# Nanobody contacts with a putative single-stranded DNA binding protein

The target is a putative single-stranded DNA binding protein from Caulacanthus, or possibly one domain of it.

Target sequence: MNVFIVTCKIISQPRLLRYKKKPLTTVIVLLYNNKTDKPLYHVTASARGKLGAELFHLYKQGDLVIVEGTIEIKKEKIYLNSSYPKNVKTINLKIITIHPTHHILEFKT

Starting nanobody: DVQLVESGGGLVQPGGSLRLSCAYSGSISSIWAMDWYRQAPGKERELVAGIDINRANNADSTNYADSVKGRFTISRDSAKNTVYLQMNSLKPEDTAVYYCNALTYTDSGPYDYWGQGTQVTVSS

Predicted complex (target, then binder):
Amino acid sequence: MNVFIVTCKIISQPRLLRYKKKPLTTVIVLLYNNKTDKPLYHVTASARGKLGAELFHLYKQGDLVIVEGTIEIKKEKIYLNSSYPKNVKTINLKIITIHPTHHILEFKT
Amino acid sequence: DVQLVESGGGLVQPGGSLRLSCAYSGSISSIWAMDWYRQAPGKERELVAGIDINRANNADSTNYADSVKGRFTISRDSAKNTVYLQMNSLKPEDTAVYYCNALTYTDSGPYDYWGQGTQVTVSS
Repeated sequence: MNVFIVTCKIISQPRLLRYKKKPLTTVIVLLYNNKTDKPLYHVTASARGKLGAELFHLYKQGDLVIVEGTIEIKKEKIYLNSSYPKNVKTINLKIITIHPTHHILEFKT
Repeated sequence: DVQLVESGGGLVQPGGSLRLSCAYSGSISSIWAMDWYRQAPGKERELVAGIDINRANNADSTNYADSVKGRFTISRDSAKNTVYLQMNSLKPEDTAVYYCNALTYTDSGPYDYWGQGTQVTVSS
């Protein structure tokens, strides 16, 4: 199991699903290159349970966050403007921990 | 602890309307969702409508049982700490005790709280 710590920007509104009163929240994020601060990838990130509730409840589009998680590559079918599906490889980030960067950087005098 | 106080139940004719209210108080910052359930006599308690609370941008998400879509509307007034269920085009099949439910999060799993229930009776 490969665990990564990455800086990413939330670029979609969090979307919550629930099953048996347990939350699953997904967002689309931009991953950044640590050396250049240029975005590298758009990925779907997900969180379950308490963290899933927190992701939906406390975070919004535009937030810059530090995420610890695992990355999976999935093959998915997509239907652009066609009835023929296109198979693509997508990156999915399963979140283990999430931290807001603005709380880390704030000071009080 | 969360406290829930339901109101607005009663007797109504078929095709009529009612609005249920659920005022919530106490340790409310951990509430991530509010639901309405109902239980008819001899039936299992079933989810009617739910609202997922987004405090970051107030873009709450709603969901409905198929049997009430287009007739019932769940909404939230955050200034009053109240969730509403507007019930229109009521049918005899909607007769039940309606319960408010608040979902909270803890480290040991989901934690929820229930109101006492309010009776809705749809009868000619």

The site includes target strand residues L16, R18 and P23, the loop residue K21, and a largely helical stretch from K50 to K60. Numbering is sequential along each chain and follows no antibody scheme. All structures and binding effects described here are computed rather than measured.

Each mutant is made from the running best, initially the starting nanobody, and compared with it. Mutations are always in the binder.

## CDR2 and the acidic pair at target R18

In S29K/A56L, the original CDR1 serine only grazes target H57, while the CDR2 alanine shares a backbone hydrogen bond with H57 and lies against target L58, Y59 and K60. The result is a large predicted loss. No reliable pose emerges. Leucine may crowd the close backbone approach, but the two mutations cannot be judged separately.

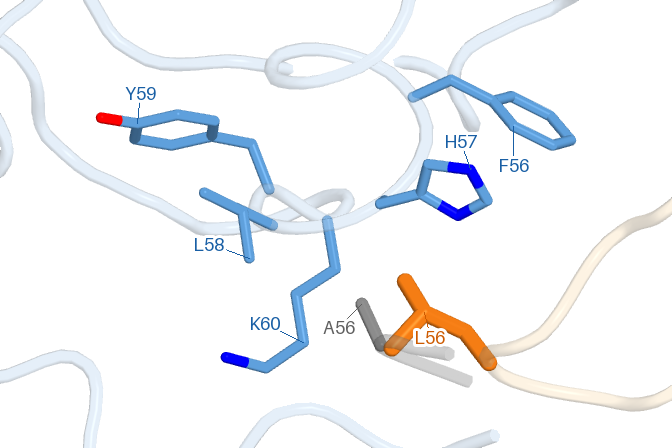
A56L is shown with the old side chain in gray, the new one in orange, and target F56 through K60 in blue. Each close-up shows one of several predicted models, with close polar atoms joined by dashes; only those that persist from model to model count as bonds in the text.

D52T replaces a CDR2 aspartate that forms a salt bridge with target R18 and contacts target F56. This mutant is inferior by the score, and its placement is uncertain. Threonine is neutral, so the missing charge is a likely cause.

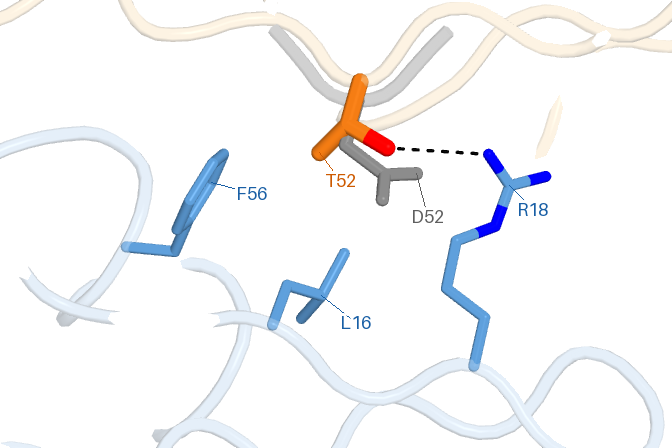
D52T appears with target L16, R18 and F56.

A59D puts an acid at a CDR2 position that only brushes target Q13 and F56. The mutant is expected to be a much weaker binder. It has no dependable pose, and the alanine's sparse contacts do not explain the result.

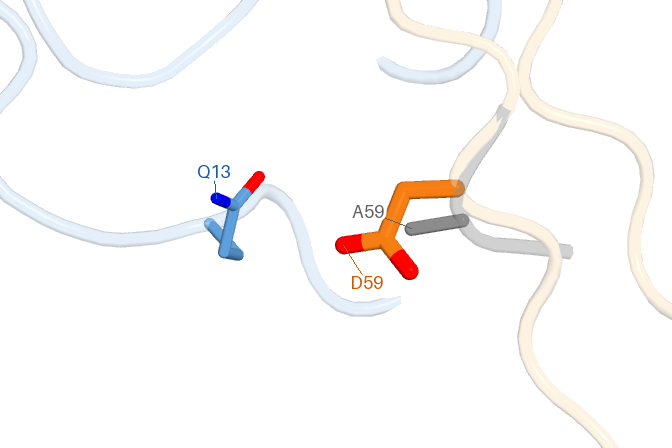
A59D is drawn beside target Q13.

D35S changes the CDR1 aspartate that also forms a salt bridge with target R18. The predicted loss is large, and the complex cannot be modelled with confidence. Arginine can engage two carboxylates at once, and target R18 seems to favor having both.

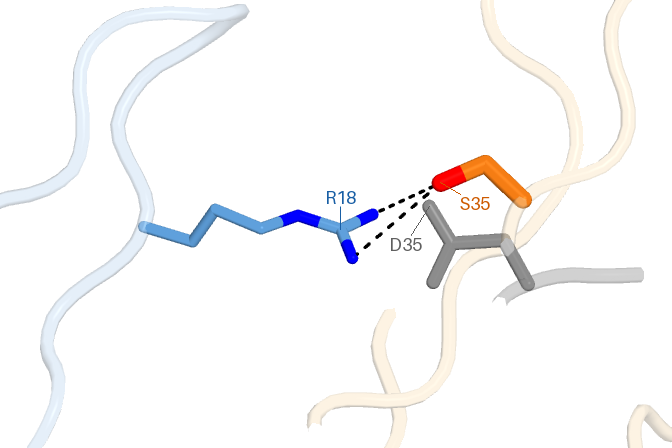
D35S is shown with target R18.

D52Y places an aromatic ring where the aspartate meets target R18 and F56. It is inferior by the score, with no convincing pose. Small threonine and large tyrosine both fall short, which points to charge more than size. The starting nanobody remains the running best.

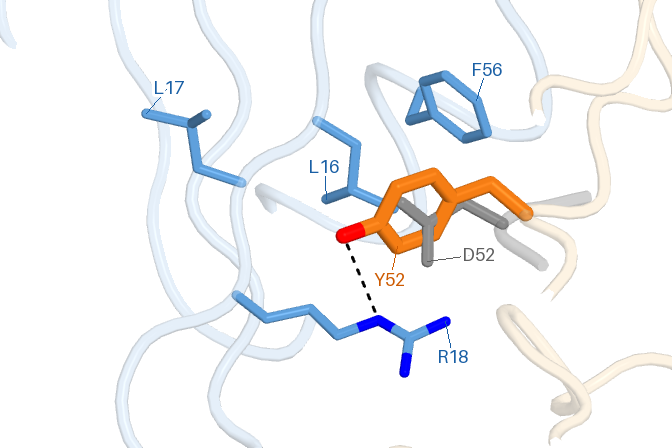
D52Y appears with target L16, L17, R18 and F56.

## CDR1 between strand and helix

W32Y shrinks an aromatic side chain that rests on target L16, R18, K21, P23 and A53. This is a predicted gain, and the mutant becomes the running best.

The tyrosine keeps target L16, P23 and A53, leaves R18 and K21, and adds H57. Binder I31 gains a backbone hydrogen bond to target H57, binder N54 bonds to the backbone of target Y59, and binder L103 now meets target R18. Binder R55 and A56 each lose a hydrogen bond with target H57. The smaller ring may let the neighboring loops settle more favorably.

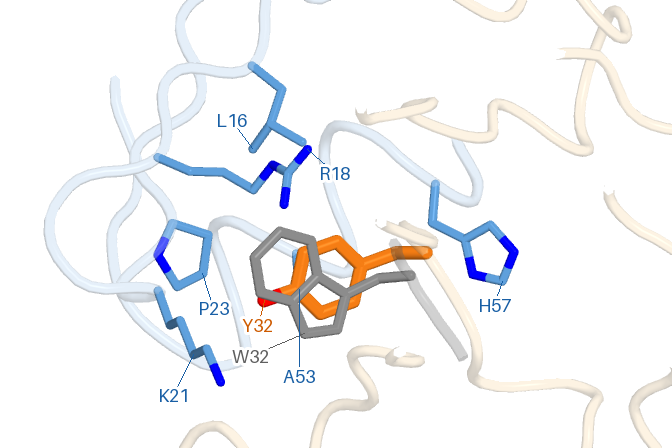
W32Y is shown among target L16, R18, K21, P23, A53 and H57.

Y32L substitutes an aliphatic side chain for the ring touching target L16, P23, A53 and H57. The mutant is far inferior by the score and has no trustworthy pose. Hydrophobicity alone seems insufficient: the position probably suits a flat ring of tyrosine's size.

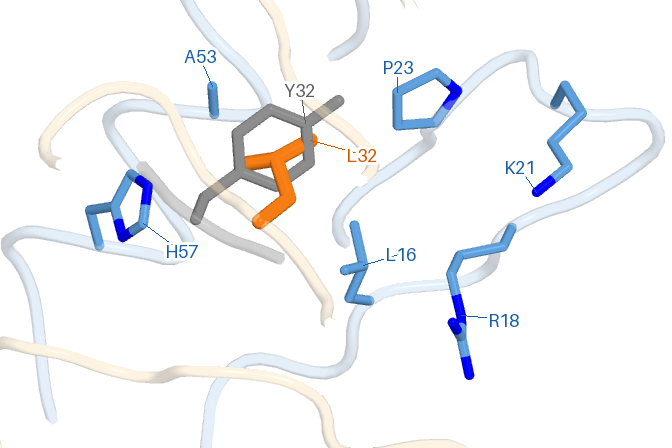
Y32L is shown among target L16, R18, K21, P23, A53 and H57.

## The CDRs along the target helix

D107W exchanges a CDR3 aspartate, salt-bridged to target K50, for tryptophan. A large predicted loss follows, with no reliable placement. Either the lost charge or the added bulk could be responsible.

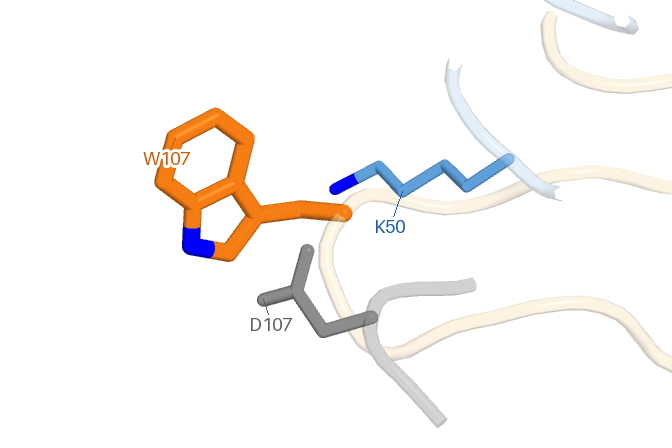
D107W is shown near target K50, with the mutant laid onto the earlier design's pose.

Y105V shortens a CDR3 residue that lies across target K50, A53, E54 and H57 and hydrogen-bonds to H57. The mutant is expected to be a weaker binder. Valine reaches only target A53, although binder I53 gains a backbone hydrogen bond to target H57. The short side chain probably covers too little of the helix.

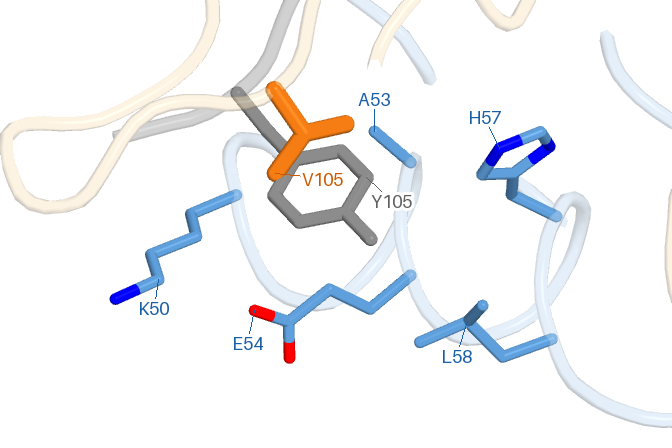
Y105V appears with target K50, A53, E54, H57 and L58.

N54D alters a CDR2 asparagine that leans on target F56 and hydrogen-bonds to the backbone of target F56 and Y59. It is far inferior by the score, and its pose is unresolved. Aspartate has a similar shape but lacks the amide's hydrogen bond donor, and its charge would likely repel backbone carbonyls.

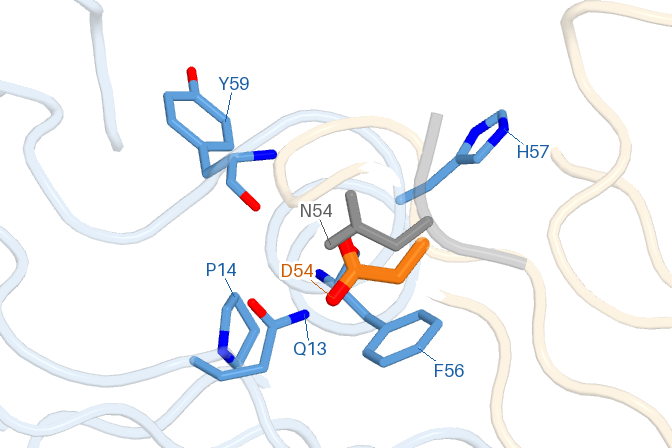
N54D is shown with target Q13, P14, F56, H57 and Y59, with the mutant laid onto the earlier design's pose.

S108E/P110T changes two CDR3 residues: a serine with no consistent target contact and a proline resting on target P23. The mutant is superior by the score, and both mutations join W32Y in the running best.

The threonine contacts target P23, G49 and K50, while the glutamate only skims K50. Broader packing or the nearby negative charge may help, but neither mutation is tested alone. Binder D107 loses its salt bridge to target K50, so that bridge appears dispensable here.

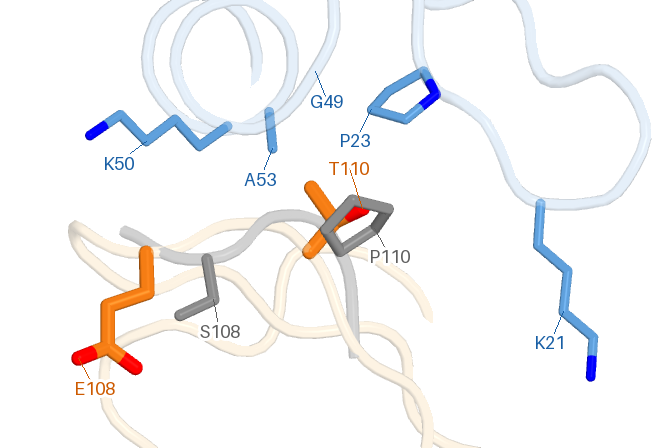
S108E/P110T appears with target K21, P23, G49, K50 and A53.

Y32W/Y105F replaces the two tyrosines touching target A53 and H57. Binder Y32 also contacts target L16 and P23, while binder Y105 covers target K50 and E54 and hydrogen-bonds to H57. The mutant is expected to be a much weaker binder.

Both new rings lose target H57 but keep their other partners. Binder I31 and N54 lose hydrogen bonds to target H57 and Y59, respectively, and binder A33 leaves target R18. New hydrogen bonds from binder I53 and R55 to target H57 apparently do not compensate. Ring contact with that histidine may matter, though the effect of Y105F is not isolated.

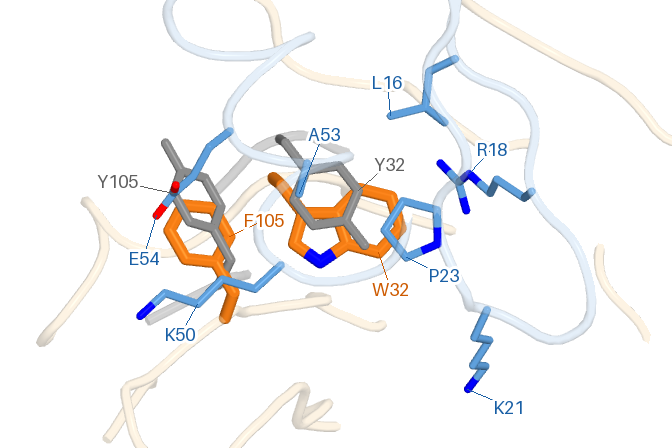
Y32W/Y105F is shown with target L16, R18, K21, P23, K50, A53 and E54.

## CDR2 and CDR3 at the ends of the helix

N54S shortens the residue that contacts target F56 and bonds to the backbone of target F56 and Y59. It brings a predicted gain and is carried into the running best.

Serine keeps both interactions with target F56 but gives up the bond to Y59. Binder A56 recovers its backbone hydrogen bond with target H57, while binder N57 loses a bond to target Q13. A small, neutral donor may let the backbones pair more easily than asparagine does, without aspartate's charge.

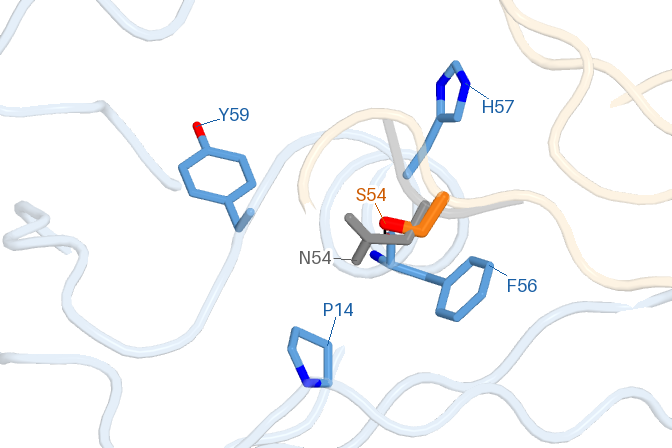
N54S appears with target P14, F56, H57 and Y59.

N57Y replaces a CDR2 asparagine that hydrogen-bonds to the backbone of target Y59. The mutant is about level by the score, so the running best keeps asparagine. The ring lies against target Q13 and K60, and this packing plausibly offsets the lost bond.

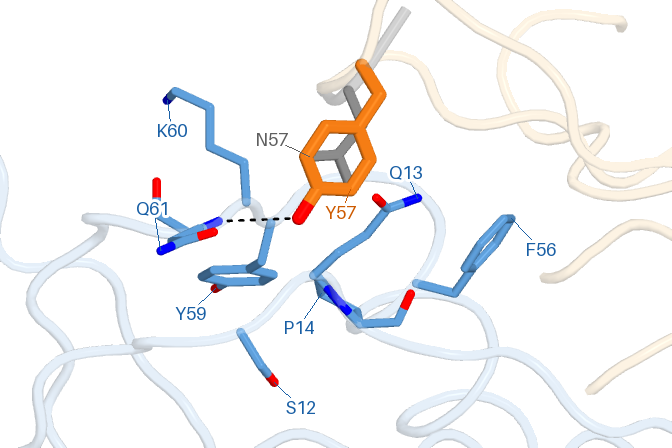
N57Y is drawn with target residues including Q13, Y59 and K60.

T110R puts a long, positive side chain where the CDR3 threonine meets target P23, G49 and K50. The predicted loss is large. Arginine finds no lasting contact, even though the salt bridge from binder D107 to target K50 returns. It may be too long for this spot, or be repelled by the lysine.

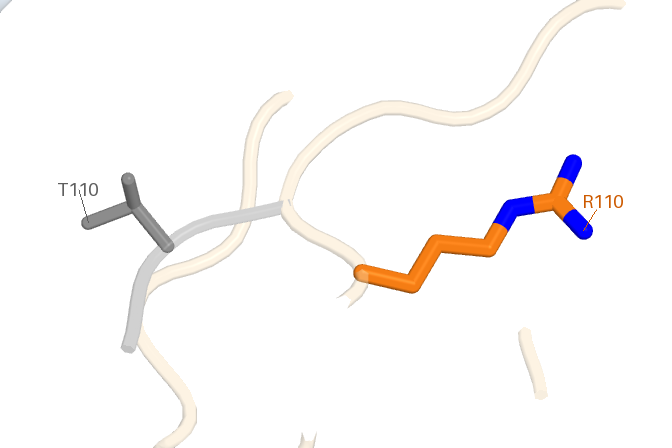
T110R is shown with the old binder laid onto the new pose and no target residue close enough to draw.

I53L moves the branch point of a CDR2 side chain in faint contact with target F56 and H57. The mutant is far inferior by the score and cannot be placed reliably. Target contacts do not account for this; isoleucine may instead support the loop's shape.

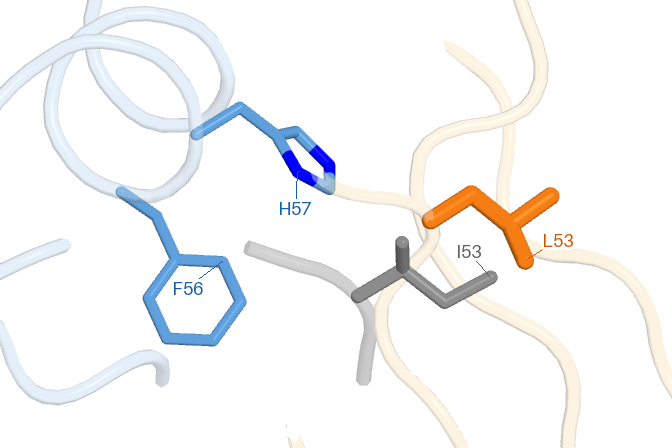
I53L appears beside target F56 and H57.

## The interface as a whole

The overall best carries W32Y/N54S/S108E/P110T. It is expected to be a much stronger binder than the starting nanobody, and its interface is modelled with confidence.

Final sequence: DVQLVESGGGLVQPGGSLRLSCAYSGSISSIYAMDWYRQAPGKERELVAGIDISRANNADSTNYADSVKGRFTISRDSAKNTVYLQMNSLKPEDTAVYYCNALTYTDEGTYDYWGQGTQVTVSS

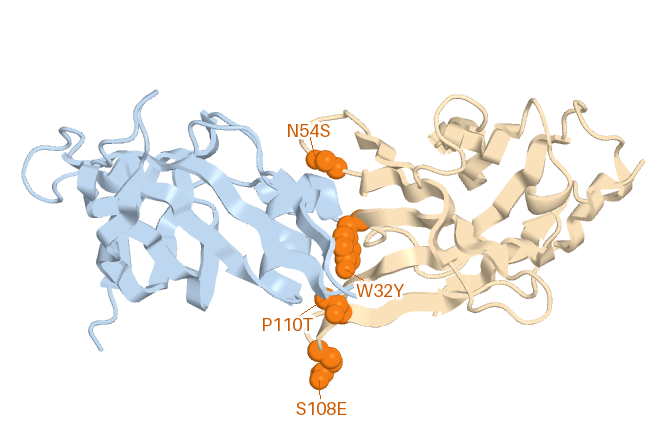
The whole final complex shows the target in pale blue and the binder in pale orange, with side chains that differ from the start as orange spheres.

The predictions favor aspartates at binder positions 35 and 52, both paired with target R18. They also favor tyrosines at 32 and 105, which cover target L16, P23 and the helix face and converge on target H57. Binder position 54 suits a small, neutral hydrogen bond donor, alongside the backbone pairing of binder R55 and A56 with target H57. In CDR3, a compact threonine at 110 is favored, introduced together with glutamate at 108. Binder R55 also reaches target F107 through T109, and binder D112 pairs with target K21, although neither position is varied.

The predictions argue against neutralizing either acid facing target R18, and against aliphatic replacements for the two tyrosines. They also disfavor aspartate at binder position 54 or 59, tryptophan at 107, arginine at 110, and the S29K/A56L pair. Binder I53 is best retained, since even a conservative mutation at this lightly contacting position carries a large predicted cost.